A guided walk across a minibinder's interface with a DUF4312 family protein

A tyrosine sits where a loop gives way to a helix on the target, and it offers a binder two things at once: an aromatic ring to lean against and, beside it, backbone that can still form hydrogen bonds. The target is a DUF4312 family protein from Stecheria intestinalis, possibly one domain of it. Everything below, structures and binding outcomes alike, was computed rather than measured, and could be mistaken.

Target sequence: MQDQLLKTMKRSYEVTASGDKYVNVVGSLFNQMRSKAYEDLGGKPLINLKAEEVYFEDVKVNKYTERFLFLFWPREKKDFTIKARIMVVIDYLDLKEEDIK

Starting binder, a 94-residue minibinder: DEEEEESASPRRREIMKLLGEMKKIRKGKPSKLFKSKDGINKYLAFVFNLYEAAEKLRALIDDDDDDEDIMEEVEKIFDYIDDQLEEIFEALIN

The predicted pose of the binder on its target:
Amino acid sequence: MQDQLLKTMKRSYEVTASGDKYVNVVGSLFNQMRSKAYEDLGGKPLINLKAEEVYFEDVKVNKYTERFLFLFWPREKKDFTIKARIMVVIDYLDLKEEDIK
Amino acid sequence: DEEEEESASPRRREIMKLLGEMKKIRKGKPSKLFKSKDGINKYLAFVFNLYEAAEKLRALIDDDDDDEDIMEEVEKIFDYIDDQLEEIFEALIN
Repeated sequence: MQDQLLKTMKRSYEVTASGDKYVNVVGSLFNQMRSKAYEDLGGKPLINLKAEEVYFEDVKVNKYTERFLFLFWPREKKDFTIKARIMVVIDYLDLKEEDIK
Repeated sequence: DEEEEESASPRRREIMKLLGEMKKIRKGKPSKLFKSKDGINKYLAFVFNLYEAAEKLRALIDDDDDDEDIMEEVEKIFDYIDDQLEEIFEALIN
């Protein structure tokens, strides 16, 4: 008889994403992390995923100022690349493979 | 505040639950004083968790015009996240 189905584990995932808005970069980083968590679970149901700490290991900002001095229409463009390590607390159901199928 | 809960569809009930969770996470935001690297890393975790809550809610209401007010709150959260990340980045490089 199974006594404890709900289990918790901690994982550290390294993910990298780029974009022109911080919130979109965060979304990409999170999706990569979620995919890695699903792979680690091997088909076991994911119940909850909570970031405990996020470390920015590398942040690159490419600022482009398109200055047409003749036109005076500067356009400031930003492209962010963030490499992050995310410490995640994962709650999952520790089902046996035969119970999943 | 007195909120009377009516009988609602399972989908509507889940939307209201996720909305409450998103608001609870935002209310519990950590200090922004960034007194240590540990404080910054935990604030970034708060931002990531808030993003997840908002995205779950958005996914449920994305195709439903009946929830315009809730979609507006989700969009405000995404804007808030973007502003907070910009502020954190400026603090880290300066």

That tyrosine is the target's Tyr22. Its helix continues through Val23, Val26, Gly27 and Phe30, and beside it runs a strand from Leu49 to Phe56. The site is mostly greasy, with charges at its edges: Arg34 and Lys78 are positive, Glu52 and Glu53 negative.

The binder met this surface with two helices. On helix 2, Phe48 reached into the greasy center, Tyr51 lay along the target's helix, Glu52 formed a salt bridge with Arg34, and the backbone of Asn41 hydrogen-bonded with the backbone of Val54. On helix 3, the side chain of Asp82 hydrogen-bonded to the backbone of Tyr22 and Val23, while Leu85, Glu86 and Phe89 gathered around Tyr22. Each step below was compared with the baseline, meaning the best design up to that point.

Step 1. Val47Leu on helix 2 and Ile93Leu on helix 3 were made together. Against the starting design, the predicted binding advantage went to the variant, which became the baseline. Neither position had a steady target contact before or after, and the one recorded change elsewhere was a loss, Leu85 from Val26. The contacts therefore do not explain the gain, and the two substitutions cannot be credited separately.

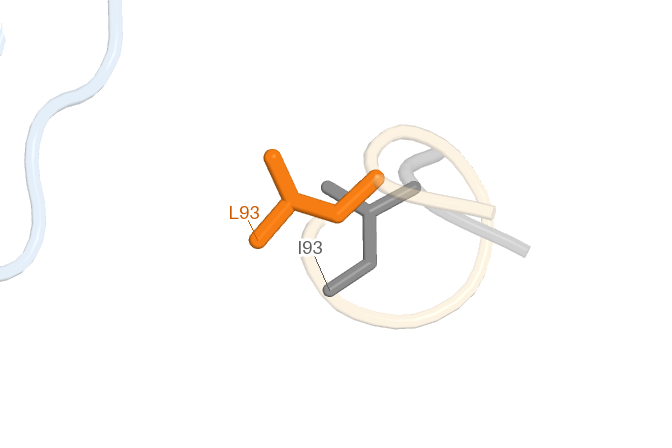
Close-up of Ile93Leu, with the old side chain gray and the new one orange; no target residue is close enough to be drawn. These views use one predicted model apiece and draw its polar contacts as dashes; only those that persist from model to model count as bonds in the text.

Step 2. Here is what Asn41Leu, on helix 2, was predicted to do to this binder: it lowered affinity, so the baseline stood. Asn41 had rested against the target's Val54 and Tyr55 while its backbone bonded with that of Val54. Leu41 kept the backbone bond and Tyr55 but sat against Glu53 instead of Val54. A likely reason is polarity, since a greasy side chain gains little beside a charged glutamate.

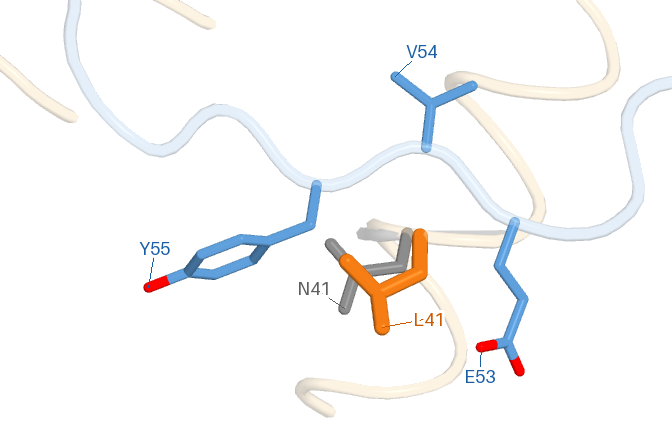
Close-up of Asn41Leu beside the target's Glu53, Val54 and Tyr55.

Step 3. Glu86Val, on helix 3, was evaluated next, and this binder was predicted to bind more weakly than the baseline, which was kept. Both side chains touched the target's Tyr22. Elsewhere, Leu85 gained Val26 and Phe78 lost Val23. The substitution removed a negative charge, and this may have mattered because the target's Lys78 is nearby; Glu86 had paired with it in the starting design, though not steadily in the baseline.

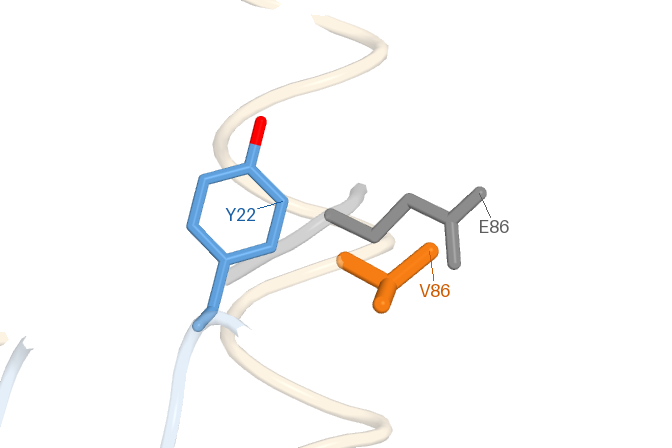
Close-up of Glu86Val beside the target's Tyr22.

Step 4. Phe48Leu and Arg58Ile, both on helix 2, were made together, and predicted binding went down against the baseline, which did not change. Phe48 had touched the target's Val26, Leu29, Val54, Phe56 and Ile86. Leu48 kept Val26, Val54 and Ile86, lost Leu29 and Phe56, and picked up Phe30 and Ala51. Position 58 had no steady target contact either way. The smaller, non-aromatic side chain at 48 may fill the greasy center less well, but the pair was not separated.

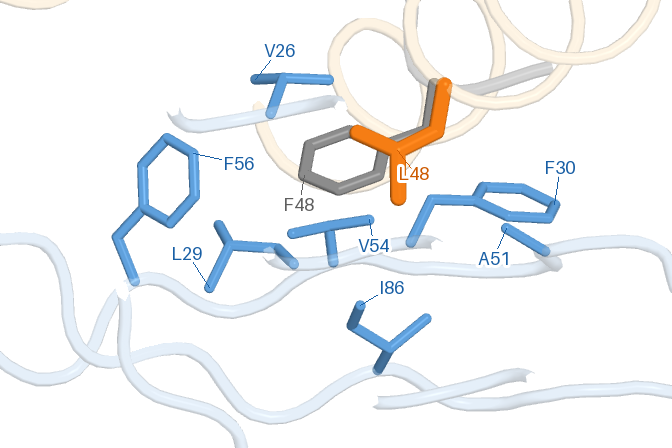
Close-up of Phe48Leu among the target's Val26, Leu29, Phe30, Ala51, Val54, Phe56 and Ile86.

Step 5. Glu86Arg versus the baseline: the predicted advantage lay with the baseline, which was retained. Arg86 still touched the target's Tyr22, Lys42 gained a salt bridge with Glu53, and Leu85 exchanged Phe56 for Val26, while Phe78 lost Val23. Charge offers a plausible reason, because arginine puts a positive group where the target already has Lys78. That agrees with step 3, where losing the negative charge was also unfavorable.

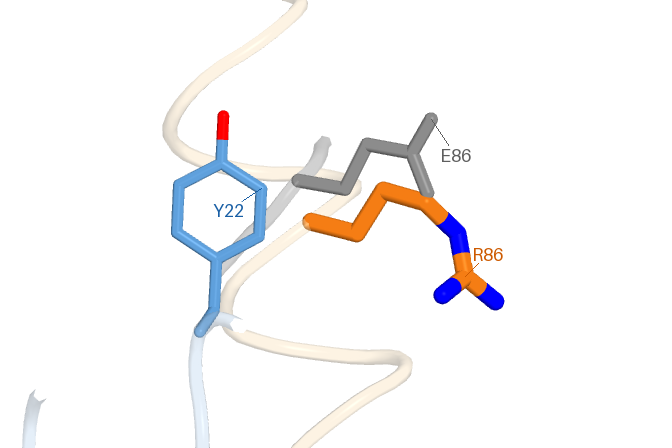
Close-up of Glu86Arg beside the target's Tyr22.

Step 6. Here is what Leu85Phe and Glu86Tyr, neighbors on helix 3, were predicted to do together: they lowered affinity, and the baseline remained in place. Phe85 kept the target's Tyr22 and Phe56 and added Val26, while Tyr86 kept Tyr22. Leu93 also gained Val59. Against that, Phe48 lost Phe56 and Glu52 lost its salt bridge with Arg34. Those losses may outweigh the added contacts, though neither substitution can be blamed alone.

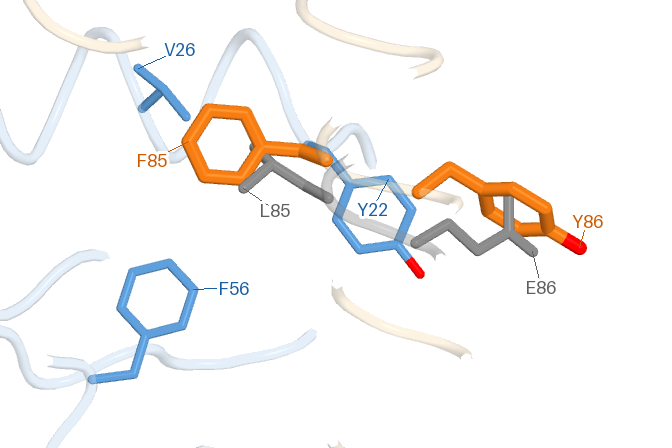
Close-up of Leu85Phe and Glu86Tyr beside the target's Tyr22, Val26 and Phe56.

Step 7. Asp82Met, on helix 3, was evaluated, and the binder was predicted to bind more weakly than the baseline, which carried on. Asp82 had touched the target's Val23 and used its side chain to hydrogen-bond to the backbone of Tyr22 and Val23. Met82 kept the contact with Val23 but lost both bonds. The probable reason is that methionine's greasy side chain cannot replace aspartate's polar one here.

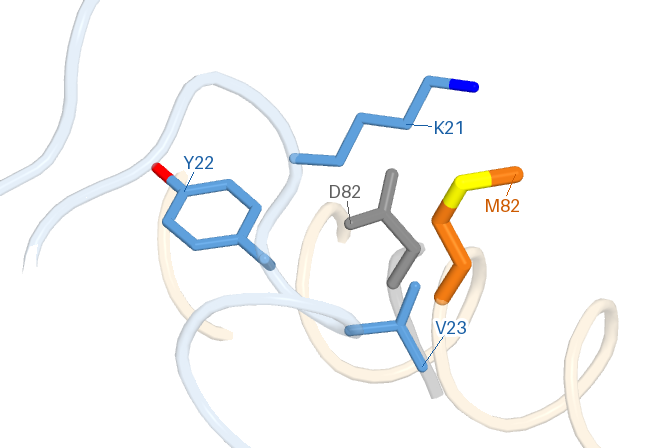
Close-up of Asp82Met beside the target's Lys21, Tyr22 and Val23.

Step 8. With Leu85Lys on the binder, predicted binding fell far below that of the baseline, which was kept. Leu85 had rested against the target's Tyr22 and Phe56. For the lysine variant, the model could not place the binder with confidence, so no new contacts can be read. Charge is the likely problem: a lysine would have to bury a positive group among greasy and aromatic neighbors.

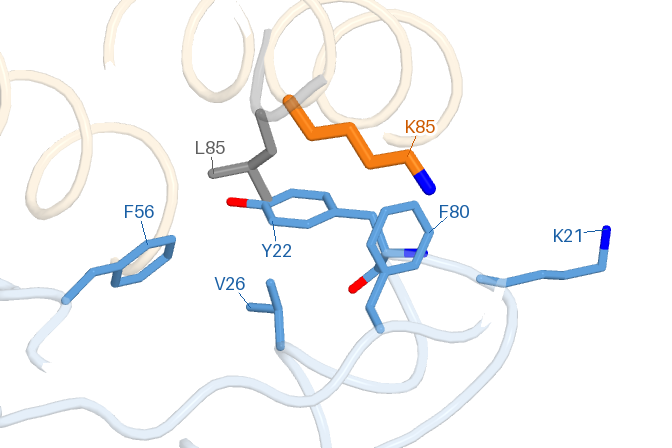
Close-up of Leu85Lys near the target's Lys21, Tyr22, Val26, Phe56 and Phe80.

Step 9. Glu52Tyr on helix 2 and Ile81Phe on helix 3 were paired against the baseline, and the predicted advantage was the baseline's, so it stayed. Tyr52 kept the target's Phe30 but lost the salt bridge with Arg34. Phe81 kept Val23 and added Val26, and Leu93 gained Val59 and Val61. Tyr51 lost Val26, Phe78 lost Val23, and Asp82 lost its bond to the backbone of Tyr22. The missing negative charge at 52 may have contributed, but the shares of the two substitutions are unknown.

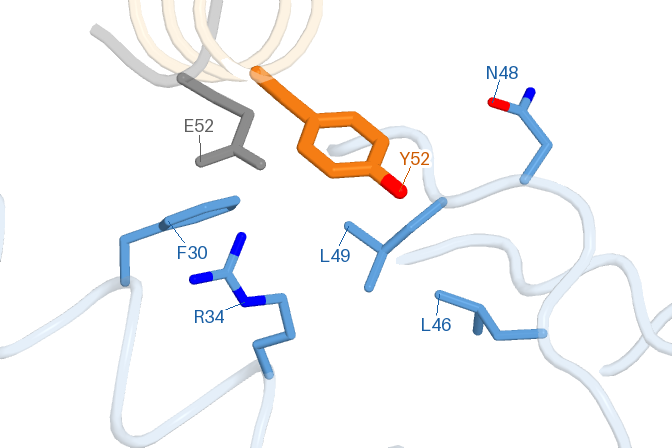
Close-up of Glu52Tyr near the target's Phe30, Arg34, Leu46, Asn48 and Leu49.

Step 10. Here is what Lys42Arg on helix 2 and Asp82Val on helix 3 were predicted to do together: they lowered affinity, leaving the baseline unchanged. Position 42 made only a marginal contact, with the target's Glu53 as lysine and with Glu52 as arginine. Val82 kept Val23 but lost the hydrogen bonds to the backbone of Tyr22 and Val23. Leu85 exchanged Phe56 for Val26, and Ile81 lost Val23. The loss of a polar side chain at 82 probably mattered, as in step 7, although the pairing leaves some doubt.

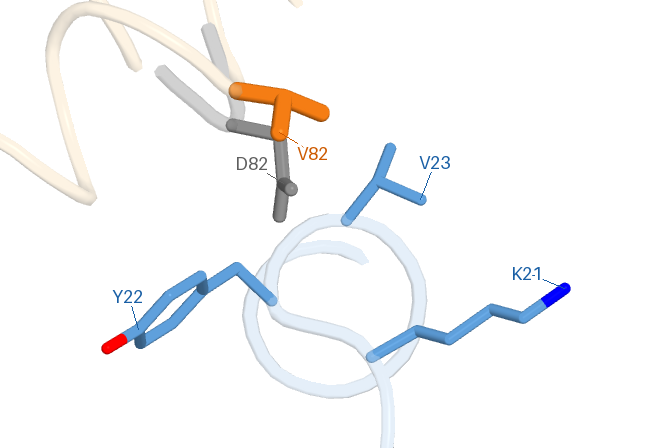
Close-up of Asp82Val beside the target's Lys21, Tyr22 and Val23.

Step 11. Lys56Gly, on helix 2, was evaluated, and the binder was predicted to bind more weakly than the baseline, which stayed. Lys56 had only a marginal contact with the target's Asn48, and Gly56 had none. Leu85, on the other helix, also lost Phe56. Such small changes explain little; one possibility is that glycine, with no side chain, loosened the helix.

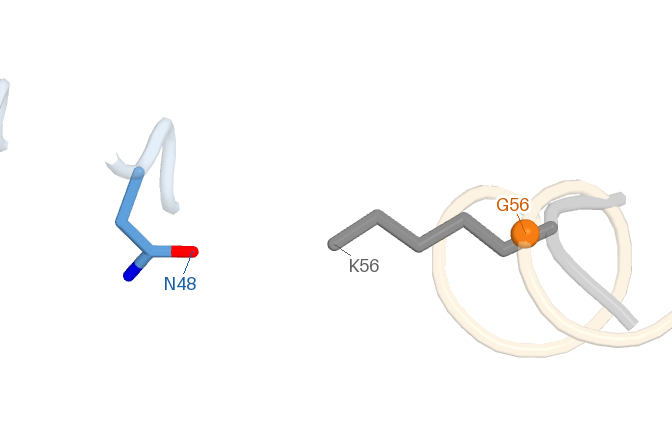
Close-up of Lys56Gly near the target's Asn48.

Step 12. With Tyr51Trp on helix 2, predicted binding went up against the baseline, and the variant took over that role. Tyr51 had touched the target's Val23, Val26 and Gly27. Trp51 kept Val26 and Gly27, and exchanged Val23 for Phe30. The likely reason is size, as tryptophan offers a broader aromatic surface to this greasy stretch of helix.

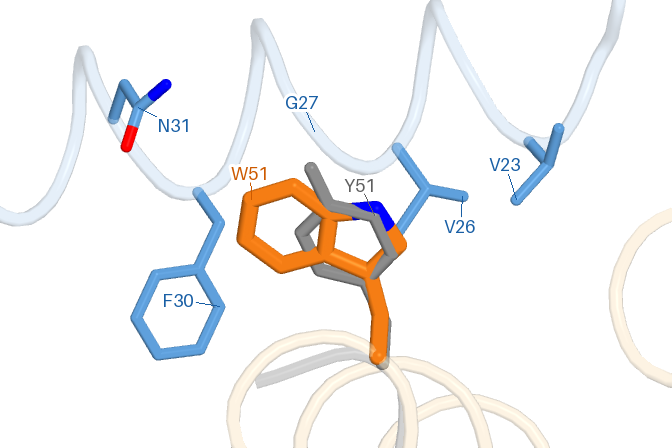
Close-up of Tyr51Trp along the target's Val23, Val26, Gly27, Phe30 and Asn31.

Step 13. Asp82Tyr versus the new baseline: the predicted advantage belonged to the baseline by a large margin, so it was kept. Tyr82 still touched the target's Val23 but lost the hydrogen bonds to the backbone of Tyr22 and Val23. The disturbance spread: Phe48 lost Val26, Leu29 and Val54 and moved to Met33 and Ala51, while Asn49 gained Lys50. Tyrosine's bulk may have forced this shift.

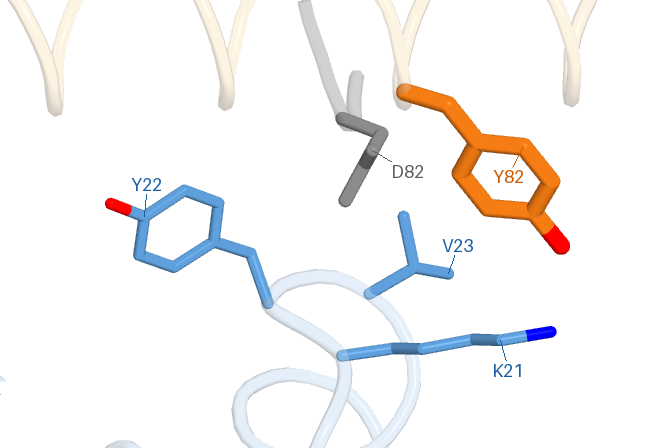
Close-up of Asp82Tyr beside the target's Lys21, Tyr22 and Val23.

Step 14. Here is what Phe89Val, on helix 3, was predicted to do to this binder: it raised affinity, and the variant became the baseline. Phe89 had touched the target's Tyr22, Phe56, Val59 and Ile82. Val89 kept all but Ile82, and Leu92 gained Phe56. The smaller side chain may simply fit better here, still greasy but less bulky.

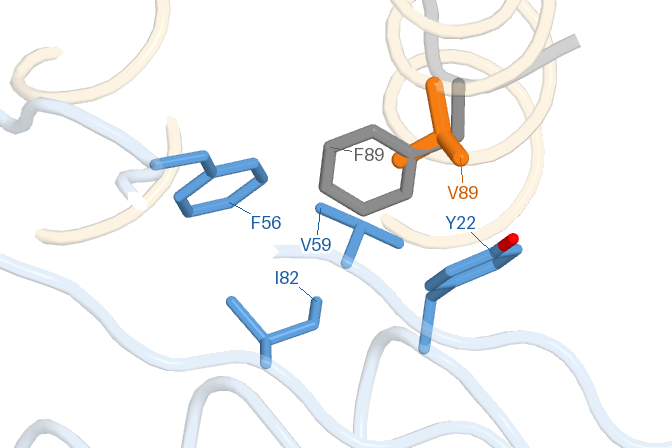
Close-up of Phe89Val among the target's Tyr22, Phe56, Val59 and Ile82.

Step 15. Ser36Thr, in a loop, and Leu85Phe, on helix 3, were evaluated together, and the binder was predicted to bind more weakly than the baseline, which remained. Position 36 had no steady target contact before or after. Leu85 and Phe85 touched the same target residues, Tyr22, Val26 and Phe56, but Phe48 lost Phe56. The larger ring at 85 may crowd Phe48, which lost that same contact in step 6, though both tests included a second substitution.

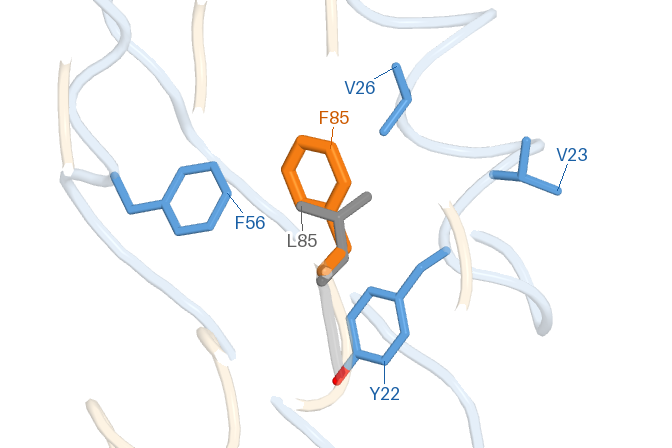
Close-up of Leu85Phe among the target's Tyr22, Val23, Val26 and Phe56.

Step 16. With Val89Ile on the binder, predicted binding was flat against the baseline, which was kept. Ile89 held on to the target's Tyr22 and Phe56 but lost Val59. The two side chains are both greasy and close in size, which probably explains the tie.

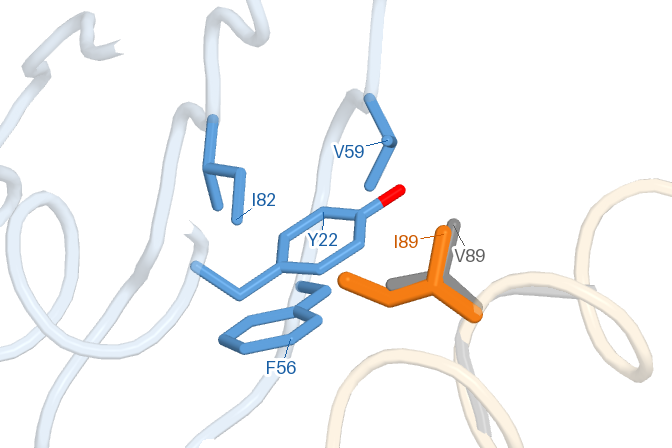
Close-up of Val89Ile among the target's Tyr22, Phe56, Val59 and Ile82.

Step 17. Leu92Val, on helix 3, versus the baseline: a predicted tie, and the baseline was retained. Leu92 had touched the target's Phe56, and the shorter Val92 had no steady target contact. This suggests that the contact contributed little to predicted binding.

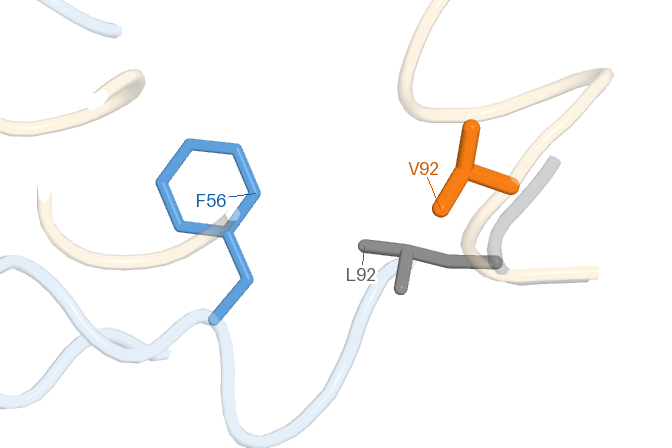
Close-up of Leu92Val near the target's Phe56.

Step 18. Here is what Leu44Ala, on helix 2, was predicted to do: it left affinity about unchanged, and the baseline stayed. Despite its smaller size, Ala44 still touched the target's Val54 and Phe56. Around Phe56, Ile88 gained a contact while Leu85 and Val89 lost theirs. Perhaps the smaller side chain was enough at this spot.

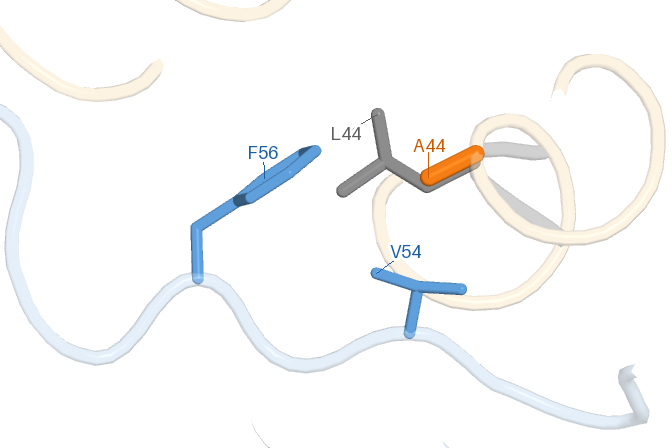
Close-up of Leu44Ala beside the target's Val54 and Phe56.

Step 19. Asp69Glu, on helix 3, was evaluated, and the binder was predicted to bind about as strongly as the baseline, which was kept. Neither side chain had a steady target contact. Both carry a negative charge, so a tie is unsurprising.

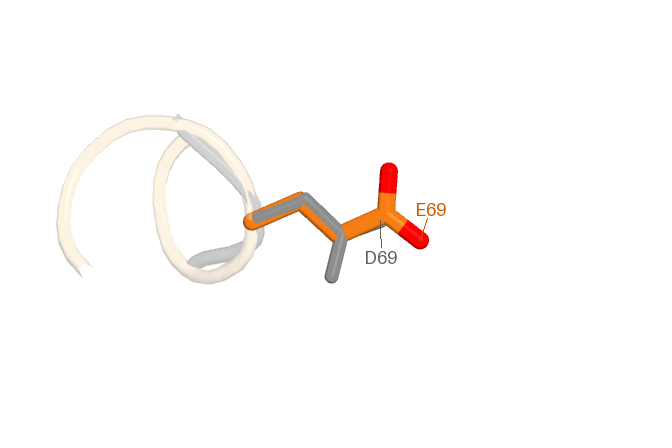
Close-up of Asp69Glu; no target residue is close enough to be drawn.

The overall best was therefore the design from step 14, which carries Val47Leu, Ile93Leu, Tyr51Trp and Phe89Val. It was predicted to bind far more strongly than the starting design.

Final binder: DEEEEESASPRRREIMKLLGEMKKIRKGKPSKLFKSKDGINKYLAFLFNLWEAAEKLRALIDDDDDDEDIMEEVEKIFDYIDDQLEEIVEALLN

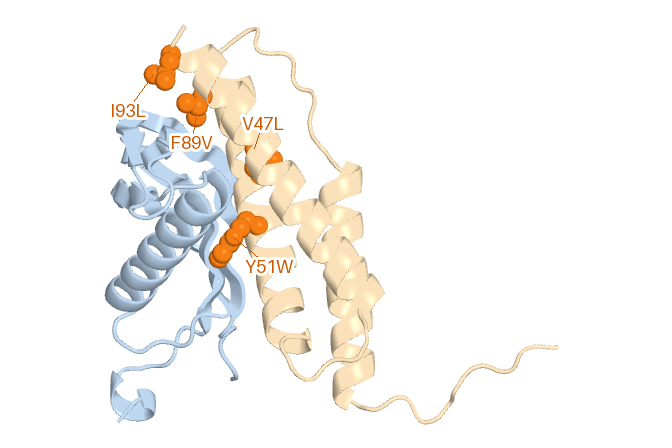
The whole final complex, with the target pale blue, the binder pale orange, and the side chains that differ from the start shown as orange spheres.

What this target wants from a binder, as far as these predictions go, is a greasy center framed by a few well-placed polar groups. The clearest polar position was binder residue 82. The predictions favored aspartate, whose side chain reached the backbone of Tyr22 and Val23; methionine and tyrosine each did worse alone, as did valine alongside a second substitution. At 86, near Lys78, they favored glutamate over valine and arginine, and tyrosine also fared worse in a pair. Keeping Glu52 opposite Arg34 looks sensible, but it was challenged only in a pair.

In the center, position 51 favored a broad aromatic side chain, tryptophan over tyrosine, against Val26, Gly27 and Phe30. Position 85 called for a greasy side chain: lysine was strongly disfavored, and phenylalanine did worse than leucine in both of its paired tests. Phenylalanine at 48 appears worth keeping, though its replacement was also tested only in a pair. Position 89 favored valine over phenylalanine and accepted isoleucine equally well. At 41, beside Val54 and Glu53, asparagine was favored over leucine.

Some positions were forgiving: 44 and 92 tolerated smaller greasy side chains, and 69 accepted either acid. Others mattered without a clear contact to explain it, such as 56, where glycine was unfavorable, and the joint change at 47 and 93. The predictions advise against burying a positive charge beside Tyr22 and Phe56, giving up the hydrogen bonds of Asp82, or assuming that a larger side chain or an extra contact will improve binding.